Reshaping a minibinder's interface with a superoxide dismutase family protein

The target was a superoxide dismutase family protein from Intestinibacter sp., possibly a single domain of it, and the binder was a 64-residue minibinder. All structures and outcomes here were computed, and none was measured in an experiment.

Target sequence: MDNNSCPKYNINEIFANYNPQRPTAFARMRGGQLAPCVEGNVFFYQLNGGVYVRAYITGIPETNINGEVTRFHGFHIHENGDCSVGVATNPFPNTGEHYNPSDSQHPFHAGDLPPILASDGVGILSFYTSYFTVADIINKSIVLHDKYDDFSTQPSGNSGYKIACGKIIPYNY

Starting design: MFSNIEKLIILIMKRMYGKQSENIRELFSEYMSDEDIRDTLKKNSDKVKELKEKQGIDLEELLR

In silico complex, binder last:
């Protein structure tokens, strides 16, 4: 591979304003009836040209609703920030569809995030994205799903039931 | 030990998000050998073809 043809990135410029103690926004994740022990936080940092996301989620069940061992969980931003819990057969009914301002297909909605890998009930994920600003996603919801995201089935990657939700709000400091 | 579908999910994540995330890029680095990648792609060949044809996600690029 010719390294001289590779794109050059300046990480210092991208992360110039990064301060881990001062998120721009966050979502408090809480489990619904299918996974009541799920809790955690997702922090959003507005950077130059993109958003840095840090997710810390615990209490994730080892098996999905069907009793299958499930370590990867679909993880998506939804249009509506209404995390009303609902019932086990229709959890978090008011979150709406995946956040999709570009009218793309799954897995290329702006709200389609890397899935959470759970290990002993703990899921930790960080990534950078330019597909939205923090302002774009305020008052939307972030949702953790029961199954893995298959990266092809419309509209949600066949990720199954919603098991946790958090409304994205400005971080007060 | 990860199942065959879980290994495929790891490769998809590395292909799609590896430049955006250090912890995804480093996710289970022992599964990054060309041999491991080829074995996983062979065992999931129908899904690999679907991802390329329908989504434009070409996992064989991990072998470059």

The design presented three helices to the target. Helix 1 lay along target loops, with binder Glu6 forming a salt bridge to Arg71 and nonpolar side chains meeting Phe72, Tyr148 and Phe151. Binder Gln20, Ser21 and Asn23 made hydrogen bonds to the target strand carrying Ser126 and Tyr128, while helix 3 reached the loop around target Ser152. Each round altered the best design so far, called the current lead. Every replacement was in the binder.

Round 1. Glu6 to Lys together with Gln55 to Met gave a large loss in predicted affinity. Glu6 had paired with target Arg71 and leaned on Phe72, while Gln55 had touched target Pro107 and Ser152. The variant could not be placed reliably. Lysine may have repelled Arg71, but the effects of the two replacements could not be separated.

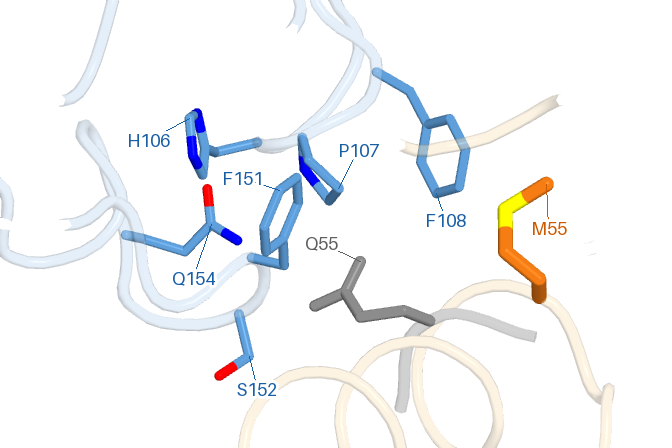
Gln55 to Met, overlaid on the earlier pose near target Pro107 and Ser152, with the old side chain gray, the new one orange and target residues blue. The close-ups each come from a single predicted structure, whose polar contacts are dashed; some don't hold up in repeat predictions, and the text doesn't count them.

Round 2. Against the current lead, Glu6 to Arg sharply lowered predicted affinity. No dependable binding arrangement emerged. The salt bridge to target Arg71 had relied on opposite charges, and arginine presumably exchanged that attraction for repulsion.

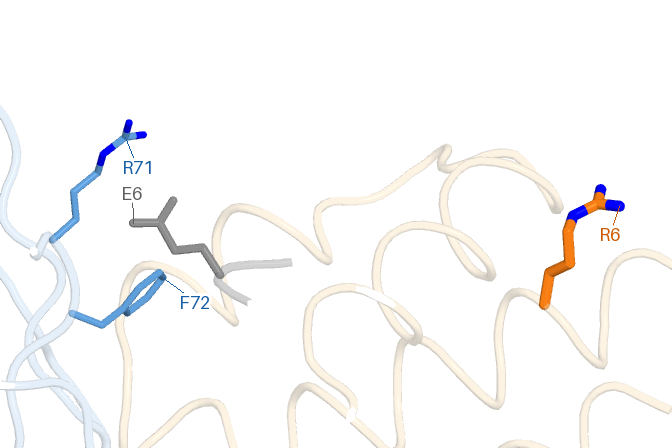
Glu6 to Arg, overlaid on the earlier pose beside target Arg71 and Phe72.

Round 3. Per the model, Asn23 to Gln probably boosted affinity greatly. Asparagine had hydrogen-bonded to target Ser126, including its backbone. Glutamine, which carries the same amide on a chain one carbon longer, bonded to the backbones of both Ile124 and Ser126. The extra reach likely let it engage more of the strand. This variant became the current lead.

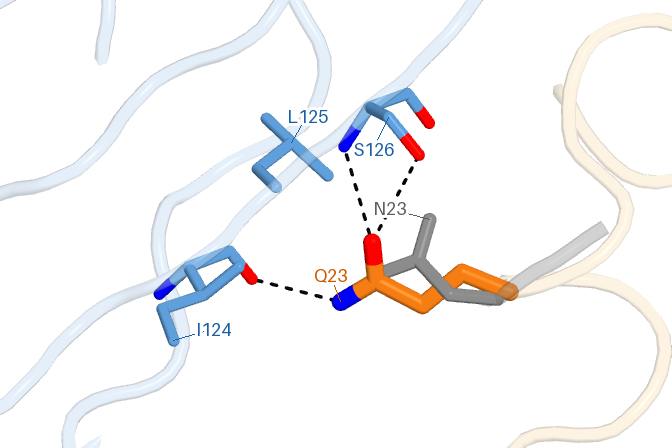
Asn23 to Gln beside target Ile124, Leu125 and Ser126.

Round 4. Glu6 to Ile with Tyr17 to Val brought a steep drop in predicted affinity. The pair removed the charge facing target Arg71 and the ring resting on target Pro114, and the binder's position became uncertain. Either replacement, or both, could have been responsible.

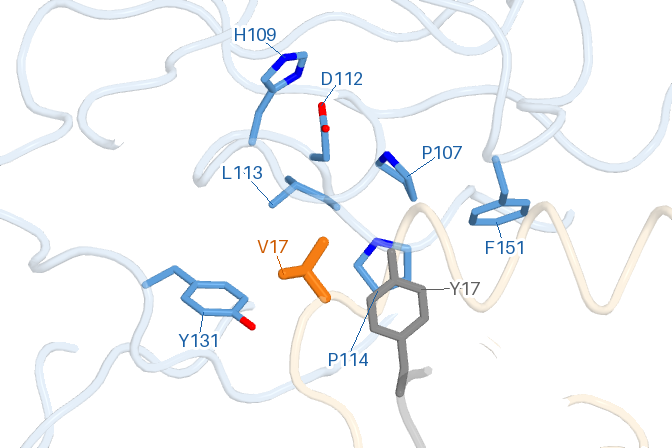
Tyr17 to Val, overlaid on the earlier pose near target Asp112, Leu113 and Pro114.

Round 5. Relative to the current lead, Glu6 to Met greatly reduced predicted affinity. Methionine is long and flexible enough to lie against target Phe72, but cannot form a salt bridge with Arg71. The model found no trustworthy fit, suggesting that losing the negative charge was costly even without added repulsion.

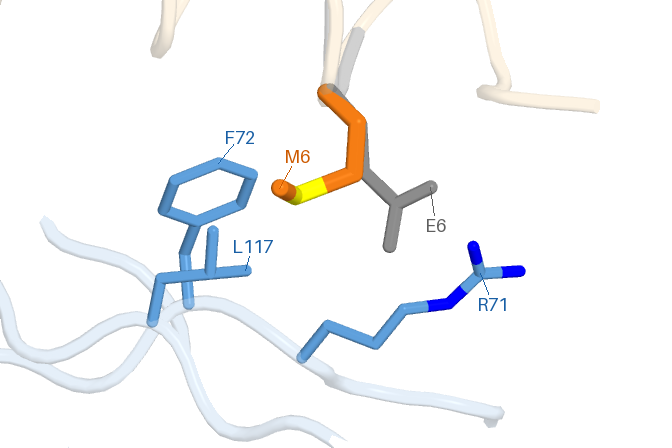
Glu6 to Met, overlaid on the earlier pose near target Arg71, Phe72 and Leu117.

Round 6. According to the model, Leu51 to Ser probably weakened binding severely. Leucine had rested against target Phe151, and the variant had no reliable placement. Small, polar serine would cover that ring poorly and might also loosen the binder's helical bundle.

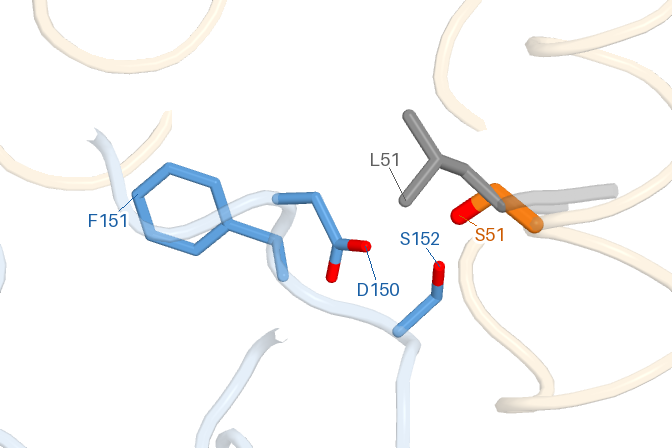
Leu51 to Ser, overlaid on the earlier pose beside target Asp150, Phe151 and Ser152.

Round 7. Met13 to Phe produced a large fall in predicted affinity. Methionine had fitted against target Phe72 and Pro115, whereas the variant could not be docked with any certainty. Both residues are hydrophobic, so shape was the likelier problem: a broad, rigid ring may not fit where a flexible chain did.

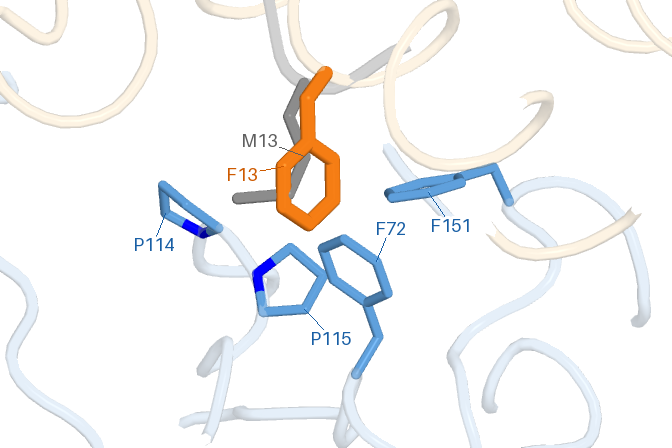
Met13 to Phe among target Phe72, Pro114, Pro115 and Phe151.

Round 8. Glu6 to Arg, now in the current lead carrying Gln23, lowered predicted affinity far below that baseline. Glutamate's pairing with target Arg71 again gave way to an unresolved complex. The added strand bonding evidently could not offset the charge reversal.

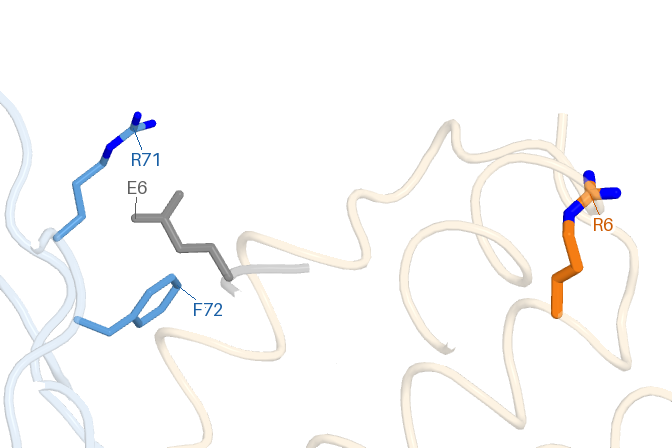
Glu6 to Arg, overlaid on the earlier pose next to target Arg71 and Phe72.

Round 9. Per the model, Phe2 to Tyr probably left affinity about the same. Both rings lay against target Arg71 and Phe72, and the added hydroxyl made no new hydrogen bond to the target. Binder Tyr17 picked up a contact with target Phe151, without evident benefit. The current lead kept Phe2.

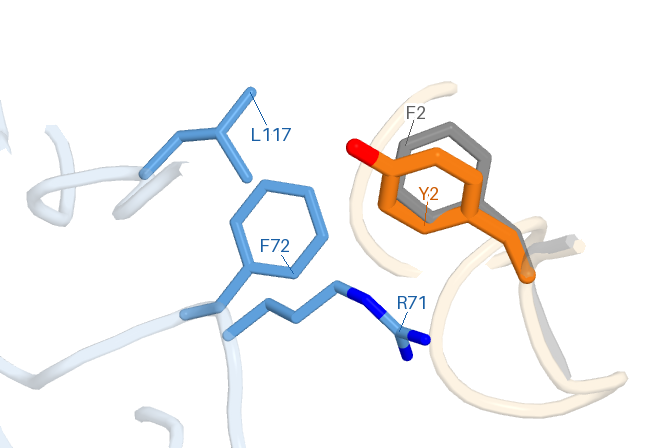
Phe2 to Tyr near target Arg71, Phe72 and Leu117.

Round 10. Tyr17 to Leu led to a large loss in predicted affinity. Leucine still touched target Pro114, but contacts shifted elsewhere. Binder Ile24 left target Leu125, Leu27 took over from Phe28 at target Leu117, and Lys47 stopped resting against target Asp150. Aromatic rings stack well on proline, and tyrosine may also have helped to seat helix 2.

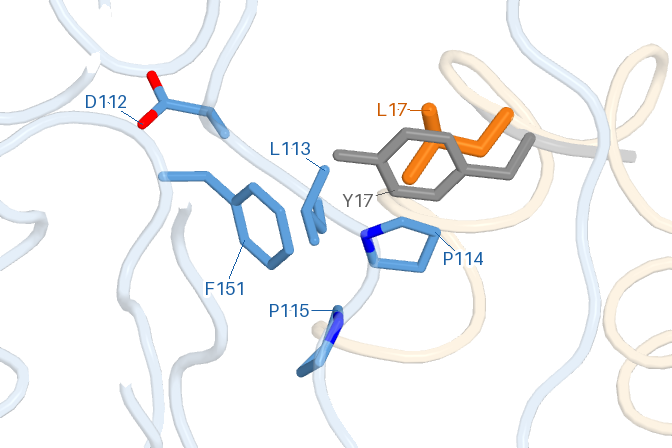
Tyr17 to Leu near target Leu113, Pro114 and Pro115.

Round 11. Compared with the current lead, Gln55 to Tyr lowered predicted affinity. Tyrosine stayed against target Ser152, traded Pro107 for Phe108, and added hydrogen bonds to Gln154 and the Ser152 backbone. However, binder Lys47 lost its hold on target Asp150, and Glu50 its hydrogen bond to Ser152. The bulky ring may have nudged helix 3, costing more than it gained.

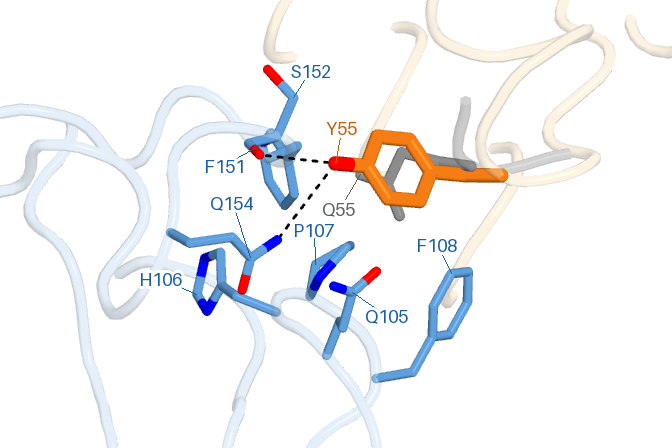
Gln55 to Tyr among target Pro107, Phe108, Ser152 and Gln154.

Round 12. The model indicated that Ile5 to Asn with Tyr17 to Val probably cut affinity sharply. Ile5 had touched target Tyr148, and Tyr17 had covered target Pro114. Both replacements reduced nonpolar surface, which might explain why the variant had no well-defined position, though neither was tested alone.

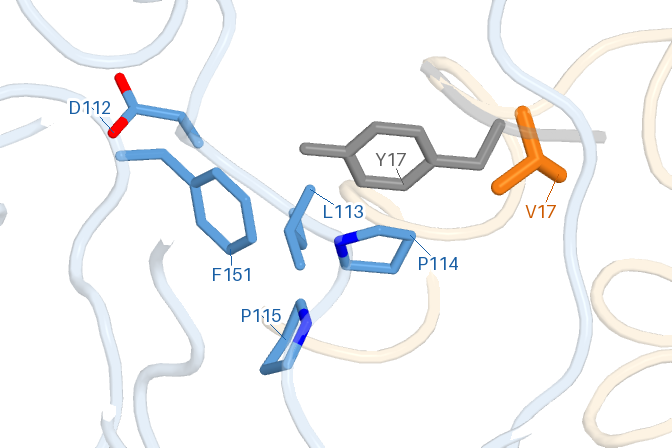
Tyr17 to Val, overlaid on the earlier pose near target Pro114, Pro115 and Phe151.

Round 13. Glu6 to Thr caused a major decline in predicted affinity. Short, uncharged threonine only grazed target Arg71 and Phe72, leaving no salt bridge. Binder Phe2 also lost contact with target Phe72, and Lys47 no longer lay against target Asp150. Polarity alone seemed a poor substitute for glutamate's reach and charge.

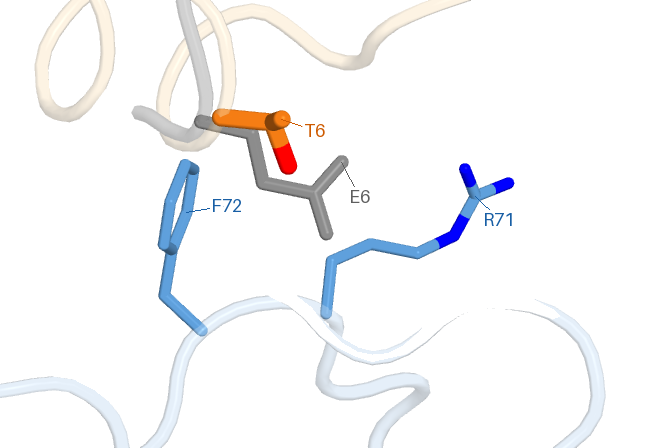
Glu6 to Thr beside target Arg71 and Phe72.

Round 14. Against the current lead, Glu6 to Ile plus Met16 to Phe lowered predicted affinity drastically. Met16 had touched target Pro107 and Phe151, but the variant's contacts could not be established. Losing the salt bridge to target Arg71 might have been enough, so the round said little about phenylalanine at position 16.

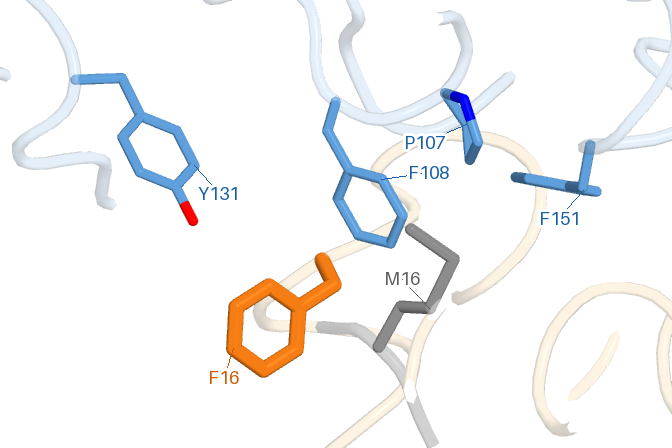
Met16 to Phe, overlaid on the earlier pose near target Pro107, Phe108 and Phe151.

Round 15. Per the model, Gln23 to Glu probably reduced affinity by a wide margin. Glutamate still bonded to target Ser126 but lost the Ile124 backbone, and binder Lys47 no longer rested on target Asp150. A carboxylate cannot donate a hydrogen bond to a backbone carbonyl as an amide can. Together with asparagine's result, this suggested that both length and the amide mattered.

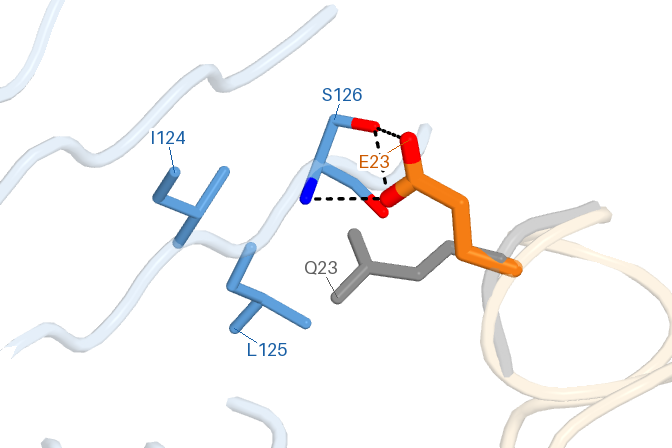
Gln23 to Glu beside target Ile124, Leu125 and Ser126.

Round 16. Met16 to Leu with Ser29 to Lys gave a gain in predicted affinity. Leu16 stayed on target Phe151 and exchanged Pro107 for Phe108, while position 29 had no lasting target contact before or after. Binder Phe2 and Leu27 gained target Leu117, and Gln55 bonded to the target's Ser152 backbone. Meanwhile, binder Gln20 lost a hydrogen bond to the target's Tyr128 backbone, Ile24 left Leu125, and Phe28 left Leu117. Leucine may have suited the aromatic patch, and lysine may have stabilized helix 2, but neither could be credited alone. Both were carried forward.

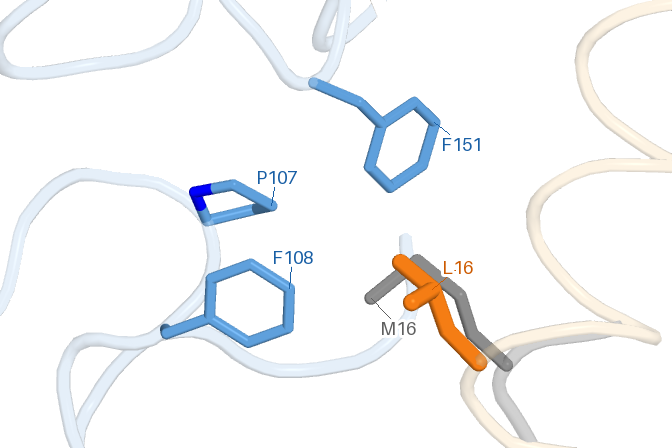
Met16 to Leu among target Pro107, Phe108 and Phe151.

The best design overall combined Met16 to Leu, Asn23 to Gln and Ser29 to Lys. Its interface was modelled with confidence, and its predicted affinity was far above that of the starting design.

Final design: MFSNIEKLIILIMKRLYGKQSEQIRELFKEYMSDEDIRDTLKKNSDKVKELKEKQGIDLEELLR

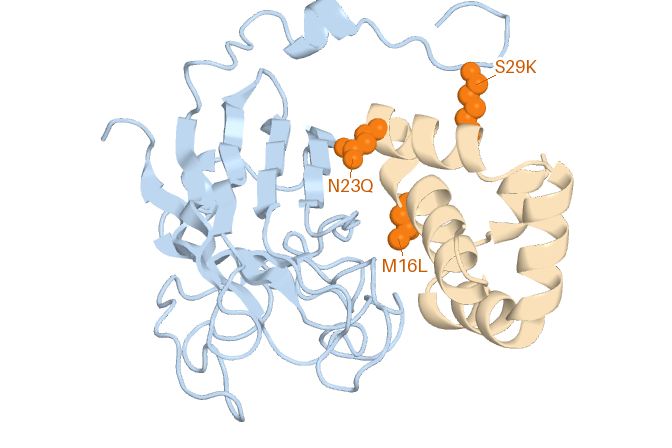
The whole final complex, with the target pale blue, the binder pale orange and side chains that differ from the start as orange spheres.

For this target, the predictions favored glutamate at binder position 6 to pair with target Arg71, and glutamine at 23 to bond with the backbones of target Ile124 and Ser126. They also favored well-fitted nonpolar surfaces: flexible Met13 against target Phe72 and Pro115, aromatic Tyr17 on target Pro114, and Leu51 on target Phe151. Leu16 beside target Phe108 and Phe151 was favored in combination with Lys29, and position 2 accepted either phenylalanine or tyrosine. The choices to avoid, by these predictions, were a neutral or positive residue at 6, a shorter amide or an acid at 23, smaller side chains at 17 or 51, and bulky rings at 13 or 55.